Target, dynein axonemal light chain 1 from Endopterygota: MAKATTIKEAIKKWEDKTGDQAATATEVSLMFQWPPIEKMDNTLATLTNCEKLSLSTNMIEKVTGLNTFKKLRILSLGRNYIKGFTGMEPLGDTLEELWISYNLIEKLKGIHVLRNLKVLYMSNNLVKEWNLLASDYDYLHVTTRHRRYKGTDTPR

Starting design, an 85-residue minibinder: MSLKEQIKELARELARFLPPHEAADLLEAIELIVDLSPSEILASYPVSMKHIADKEPIVESEEYREIRNRLMEKVRELYAELKAQ

Modelled complex:
């Protein structure tokens, strides 16, 4: 069984594929590595000019390594195993869009640390009672799974 | 048309039911998965099935579900074909 791809290895593959440099690029995609990335780490600090980062379609459980992002506006973590917003605090003043659909989030606790957030894509997570919570987040463009669909659903 | 091309076509059909950002992510993920080497495709099967398959649909459409089932069938066929080699 192959070991998980490290952030360092993913960045090197990305540089080789695109011909771009991590330190100067504004958009970096580390989507679906094989073997999938399991751990974020401080090697992400080499992305000093990054405004859009994708780590989607990996096997990440814990968000970390974001301390040095100064310009990040869009972060995609879709299709991972993330359970909450812990670790995103360094992005609080800059992040405008968080794409985190297809994860394991049950509660929105901690989302308020993202003070500049305008768009939250979190469809197909584990949030229950979204209709009850939705008014608290009217200021966001939120995409989420609705619990009560036509057919078998009863309005609540 | 090859199984890989059929898988990509079905993914494009599914993408029409999704918000633009989710559509783009799905299509890129499918492309990356099917463009792996044959041995890597076989090794990735548990992970690829998890990323393509079974979370509750975010789309209330029988048409979407039918297309998704067809996609899953073609993915299974691809893996079976490669395993037989």
């Amino acid at each position: 069984m192959a070991k998980a791809t490290t952030i360092k290895e993913a960045i090197k593959k990305w540089e080789d594929k695109t011909g771009d440099q991590a330190a100067t690029a504004t958009e970096v995609s580390l989507m679906f590595q094989w073997p999938p990335i399991e751990k974020m780490d401080n090697t992400l600090a080499t992305l000093t000019n990054c405004e859009k980062l994708s780590l989607s379609t990996n096997m990440i459980e814990k968000v970390t390594g974001l301390n040095t992002f100064k310009k990040l506006r869009i972060l995609s973590l879709g299709r991972n195993y993330i359970k909450g917003f812990t670790g995103m605090e360094p992005l609080g003043d800059t992040l405008e869009e968080l794409w985190i659909s297809y994860n394991l989030i049950e509660k929105l606790k901690g989302i308020h640390v993202l003070r500049n957030l305008k768009v939250l894509y979190m469809s197909n997570n584990l949030v229950k009672e979204w209709n009850l919570l939705a008014s608290d987040y009217d200021y966001l463009h939120v995409t989420t799974r609705h619990r009560r669909y036509k057919g078998t659903d009863t309005p609540r | 048309m090859s199984l890989k091309e059929q898988i990509k076509e079905l993914a494009r059909e599914l993408a029409r039911f999704l918000p633009p950002h989710e559509a783009a992510d799905l299509l890129e993920a499918i492309e990356l998965i099917v463009d792996l080497s044959p041995s890597e495709i076989l090794a990735s099967y548990p992970v690829s099935m998890k990323h393509i398959a079974d979370k509750e649909p975010i789309v209330e459409s029988e048409e979407y579900r039918e297309i998704r089932n067809r996609l899953m069938e073609k993915v299974r066929e691809l893996y079976a074909e490669l395993k037989a080699q």

The site has a nonpolar loop patch formed by target M31, F32 and W34, which the binder covers with helices 2 and 3 and the loop between them. Nearby, the target presents aromatic W99 and Y121 on strands, and positively charged R79 and R145 in loops. All structures and effects on binding described here are computed, and none has been measured in a laboratory.

Each mutant is a change to the binder, made from and compared with the best design so far, called the incumbent.

## I58V

What follows from shortening a loop side chain with I58V?

Prediction: Predicted binding is essentially unchanged. Isoleucine only grazes target Y149, and valine has no lasting contact, so there appears to be little to lose. The binder shifts and its E22 settles against target W99, but the starting design remains the incumbent.

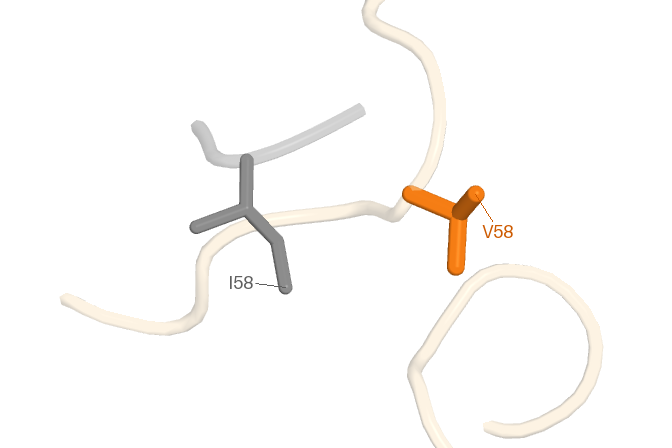
I58V, with the old binder laid onto the new pose and no target residue near enough to draw; close-ups show old side chains gray, new ones orange and target residues blue. Each close-up shows one of several predicted models, with close polar atoms joined by dashes; a bond that most other predictions lack is treated as absent in the text.

## D25Y

How does an aromatic ring, introduced by D25Y, fare on helix 2?

Prediction: This mutant is expected to be a much weaker binder and is dropped. Aspartate rests against target M31, whereas with tyrosine the binder cannot be placed reliably. The ring may be too bulky here, though no contacts are available to confirm that.

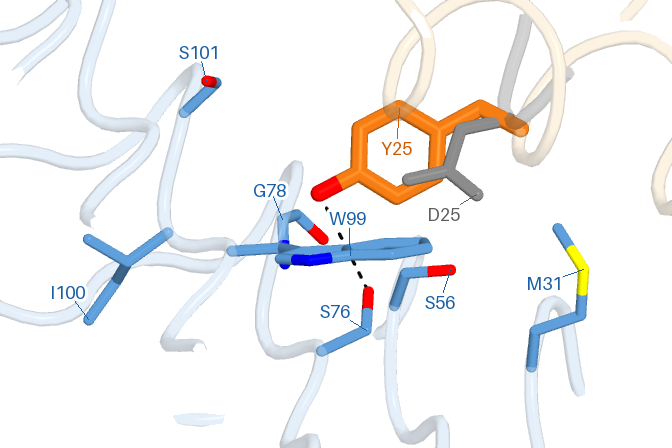
D25Y among target residues including M31, S56, S76 and W99.

## E22F

What if E22F trades an acid on helix 2 for a nonpolar ring?

Prediction: Predicted affinity is far lower, so glutamate stays. It lightly brushes target S101 and Y102, and the phenylalanine mutant has no dependable bound arrangement. A large hydrophobic group may be ill suited to these partly polar surroundings.

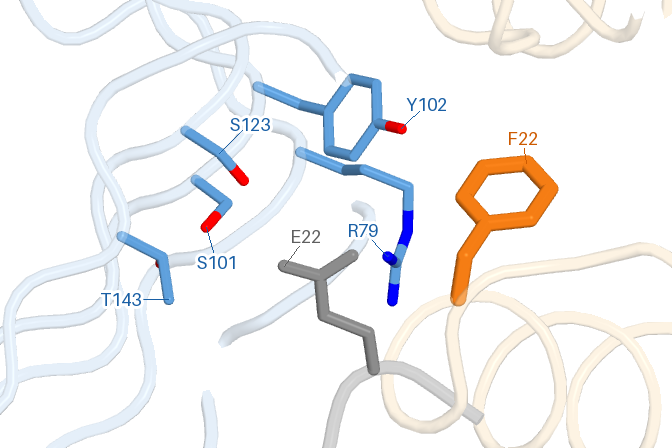
E22F with target R79, S101, Y102, S123 and T143.

## E22H

How does a smaller, polar ring do in the same place, with E22H?

Prediction: The mutation is predicted to be very harmful and is discarded. Glutamate's light contacts with target S101 and Y102 again give way to an uncertain placement. Both rings remove a negative charge and a flexible chain, and either loss could matter.

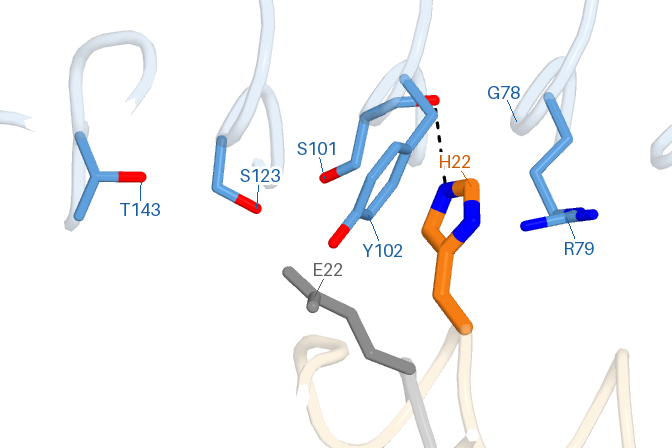
E22H beside target residues including R79, S101 and Y102.

## V47L

What does the longer side chain of V47L do on helix 3?

Prediction: Predicted affinity stays about level, and valine is retained. Valine lies against target W34, while leucine also reaches target F32 and T57 as the binder repositions. Touching more residues does not by itself make a better design.

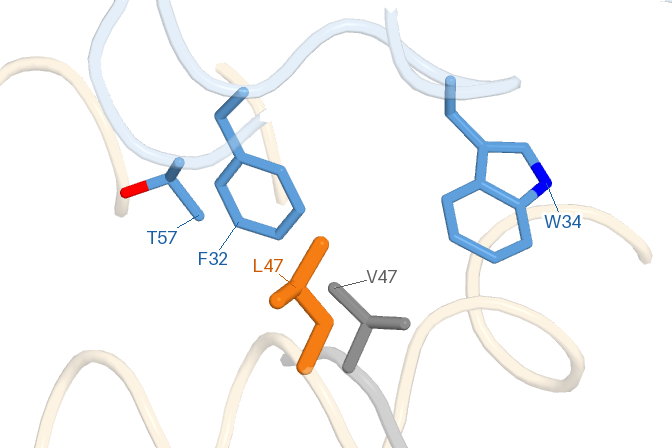
V47L with target F32, W34 and T57, the old binder laid onto the new pose.

## D25S

What results when D25S puts a small hydroxyl side chain on helix 2?

Prediction: Predicted binding is greatly reduced, so aspartate remains. It leans on target M31, while the serine mutant has no well-defined position on the target. Since small serine and large tyrosine both fare badly, bulk alone cannot be the explanation, and the contacts leave the cause open.

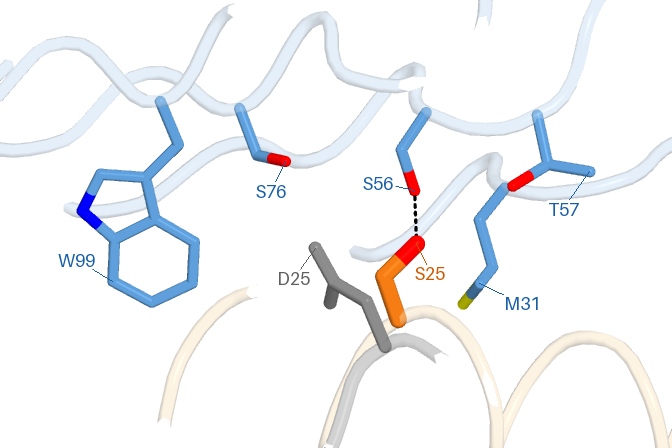
D25S with target M31, S56, T57, S76 and W99.

## L36F

What happens when L36F puts a ring in the loop between helices 2 and 3?

Prediction: The modelled interface improves greatly, and this mutant becomes the incumbent. Leucine meets only target W34, but phenylalanine lies against both F32 and W34. The binder shifts, bringing its H51 against target F32 as well. A broad, flat ring probably fits this aromatic pair more fully than a branched chain does.

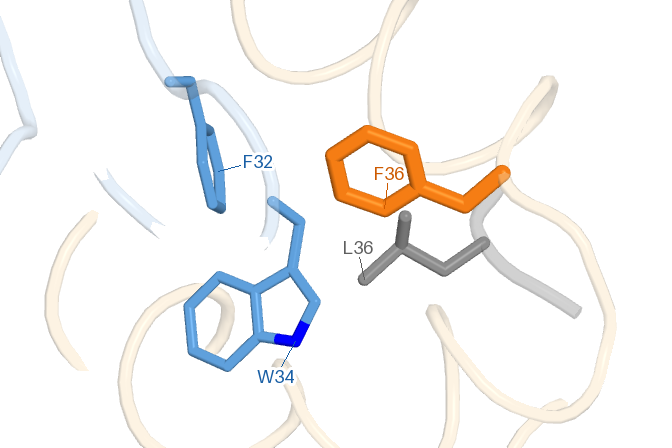
L36F next to target F32 and W34.

## A24E

How does adding an acid to helix 2 with A24E affect the design?

Prediction: Predicted binding is improved, and A24E joins L36F in the incumbent. Alanine has no consistent contact with the target. Glutamate forms a salt bridge with target K52 and rests on W99, so its length and charge seem to put an idle position to use.

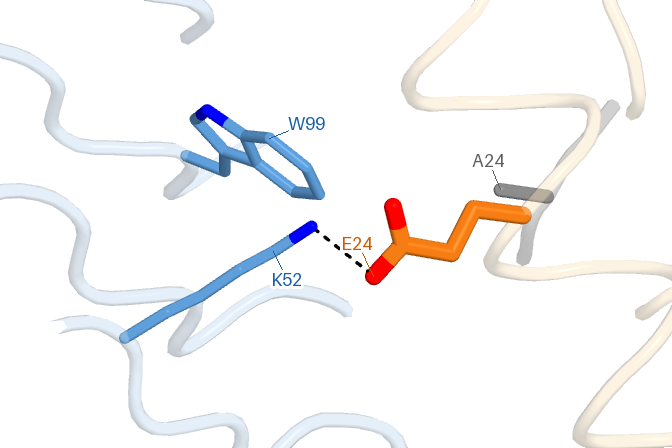
A24E with target K52 and W99.

## H51E

What comes of placing an acid on helix 3 through H51E?

Prediction: The modelled interface deteriorates sharply, so histidine is kept. Histidine sits against target F32, T57 and R79 and hydrogen bonds to T57. Glutamate keeps only R79, with which it forms a salt bridge. The binder moves, its L32 gaining contact with target F32 while its D54 loses a backbone hydrogen bond to target Y102. The new charge pair apparently cannot replace the wider fit of the ring.

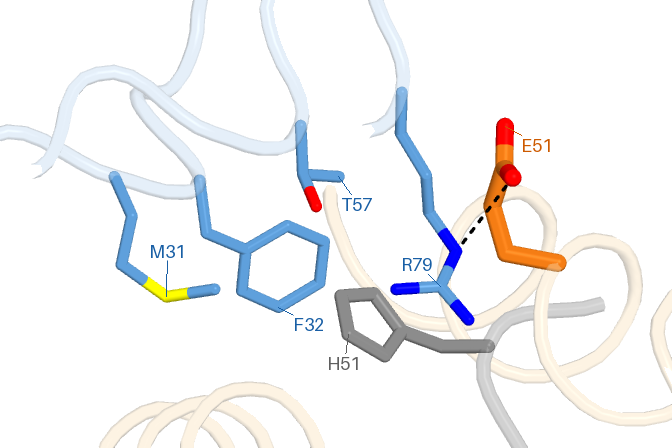
H51E among target M31, F32, T57 and R79.

## D25N

Does it matter if D25N swaps an acid for its neutral amide?

Prediction: Predicted binding is reduced, and the incumbent stands. In that design, aspartate hydrogen bonds to target S56, whereas asparagine only skims M31 and S56. The two side chains are similar in size, so the lost bond is a plausible cause in this background.

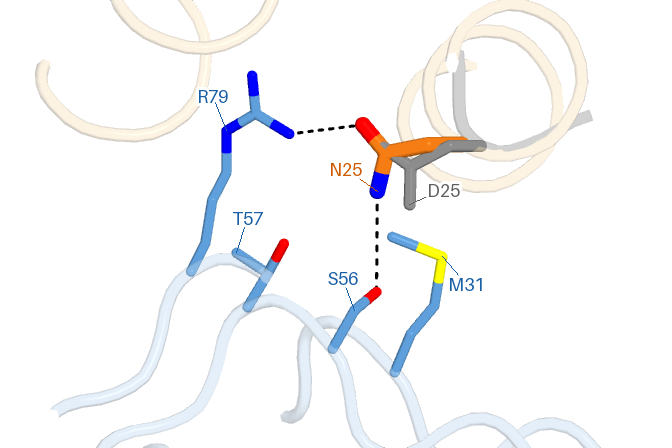
D25N with target M31, S56, T57 and R79.

## K55L

What is the effect of removing a positive charge from a binder loop with K55L?

Prediction: This mutant is expected to be a stronger binder and takes over as the incumbent, keeping L36F and A24E. Lysine sits close to the like charge of target R79, while leucine makes only glancing contact with R79 and Y102. Binder E22 now forms a salt bridge with that arginine. Relief of repulsion and the new pairing probably outweigh the losses: binder D25 gives up its hydrogen bond to target S56, and binder H51 its contact with target F32 and its hydrogen bond to T57.

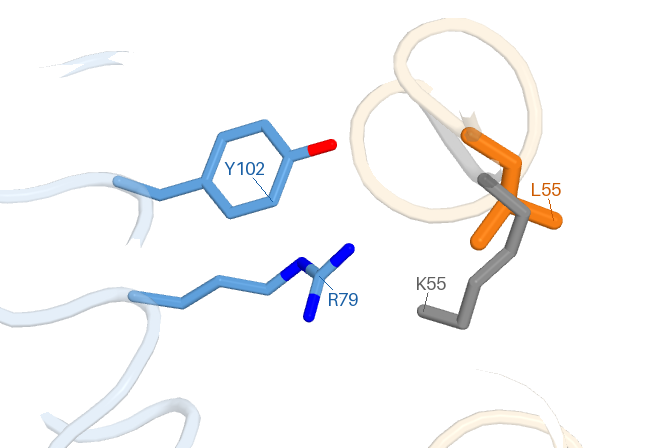
K55L beside target R79 and Y102.

## H21D

How does the design respond when H21D replaces a ring on helix 2 with a short acid?

Prediction: The mutation is predicted to be harmless, but it brings no clear gain and is not carried forward. Aspartate lies against target W99 and Y121, as histidine does. At target Y102, binder E22 gains packing and a hydrogen bond while binder D54 loses packing, changes that may roughly cancel.

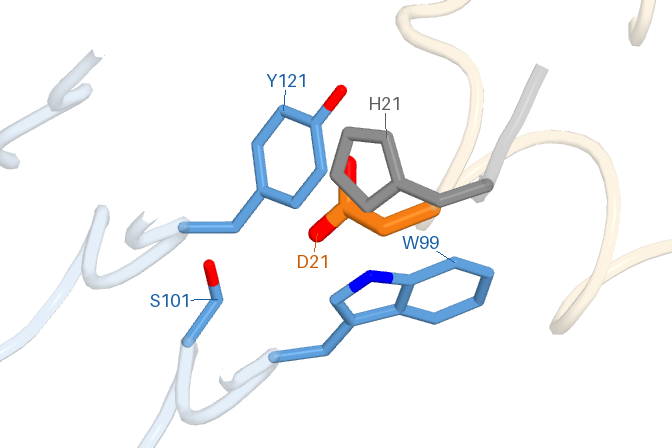
H21D with target W99, S101 and Y121.

## D35E

What does lengthening an acid on helix 2 by D35E change?

Prediction: Predicted binding is much the same, so aspartate stays. It scarcely reaches target K17, whereas glutamate forms a salt bridge with it. The cost of ordering and partly dehydrating flexible charged chains may offset their attraction.

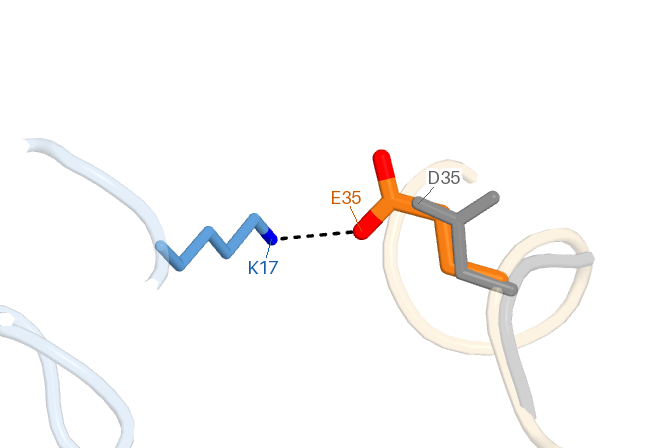
D35E next to target K17.

## E22A

What if E22A cuts a side chain on helix 2 back to a methyl group?

Prediction: Predicted affinity is lower, and the mutant is set aside. Glutamate's salt bridge with target R79 disappears, and alanine just grazes target W99. Binder D25 picks up the bridge to R79 and a contact with target M31. Binder H21 gains a hydrogen bond to target S76 but leaves Y121, and binder E24 comes off target W99. This rearrangement seems an incomplete substitute, in keeping with glutamate outranking every replacement tried here.

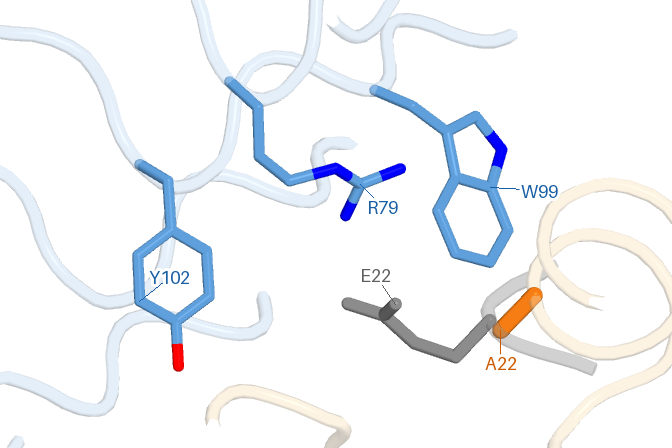
E22A with target R79, W99 and Y102.

## L32V

How does a smaller nonpolar residue on helix 2, from L32V, compare?

Prediction: The modelled interface is about as good as before, and leucine is retained. Leucine rests on target M31 and valine on F32, while binder A29 switches the opposite way, so both stay covered, which may explain the tie. Binder D25 also gains a hydrogen bond to target S56 and a salt bridge with R79, while binder E56 loses packing against target R145.

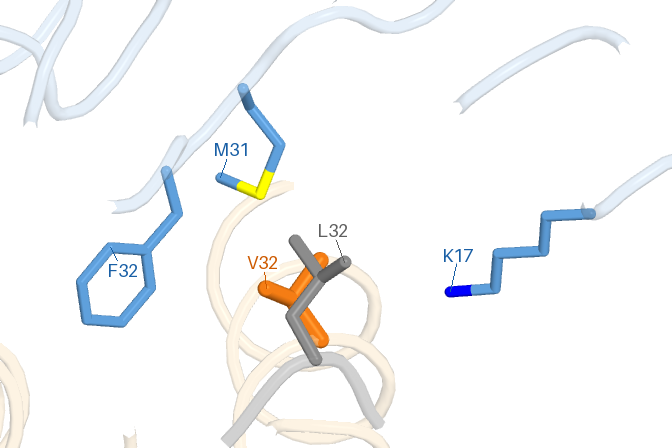
L32V among target K17, M31 and F32.

## D25T

What does D25T do by bringing a branched, neutral side chain to helix 2?

Prediction: Predicted binding is roughly unchanged, and the incumbent is kept. Its aspartate now makes only faint contact with target M31, S56, S76, R79 and W99, and threonine brushes the same residues apart from S76. A negative charge at this position therefore seems dispensable in this background.

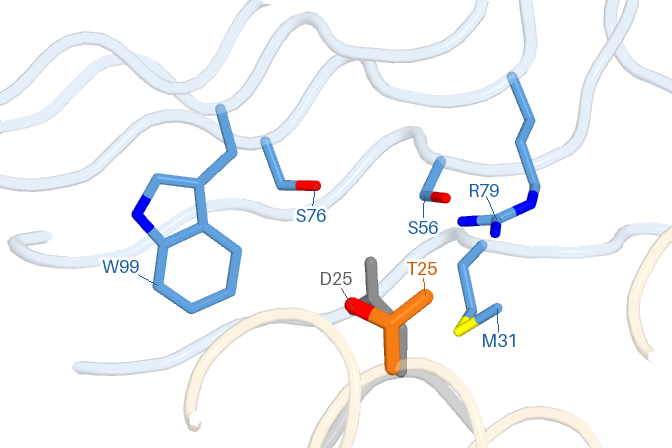
D25T with target M31, S56, S76, R79 and W99.

## The final design

The best design overall is A24E+L36F+K55L, with predicted binding far better than that of the start.

Its sequence: MSLKEQIKELARELARFLPPHEAEDLLEAIELIVDFSPSEILASYPVSMKHIADLEPIVESEEYREIRNRLMEKVRELYAELKAQ

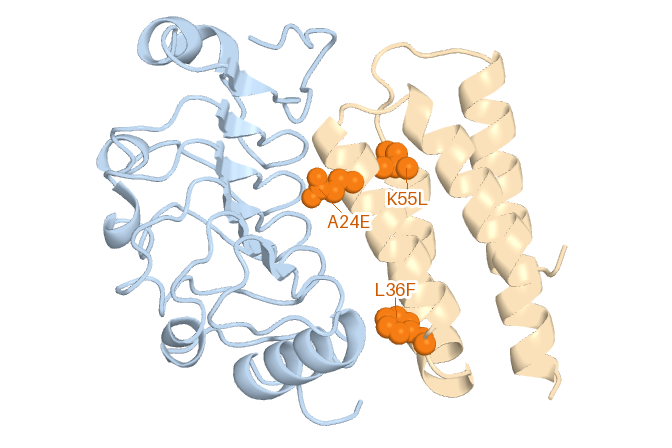
The whole final complex, target pale blue and binder pale orange, with the side chains from A24E+L36F+K55L as orange spheres.

## What does this target want from a binder?

The predictions favor close cover of target M31, F32 and W34, above all by an aromatic ring at binder position 36. Nonpolar binder residues at 29, 32, 33, 43 and 47 surround this patch, with leucine and valine doing about equally well at 32 and 47.

Around the target's positive charges, they favor glutamate at binder position 24 for target K52, glutamate at 22 for target R79, and neutral leucine over lysine at 55. Binder E56 pairs with target R145, though no mutant tests it. Histidine is preferred to glutamate at binder position 51, while 21 accepts histidine or aspartate against target W99 and Y121.

They disfavor phenylalanine, histidine or alanine at binder position 22, and tyrosine, serine or asparagine at 25, where threonine is tolerated in the final background. A new salt bridge is no guarantee of higher predicted affinity: it accompanies a gain at 24, no change at 35 and a large loss at 51.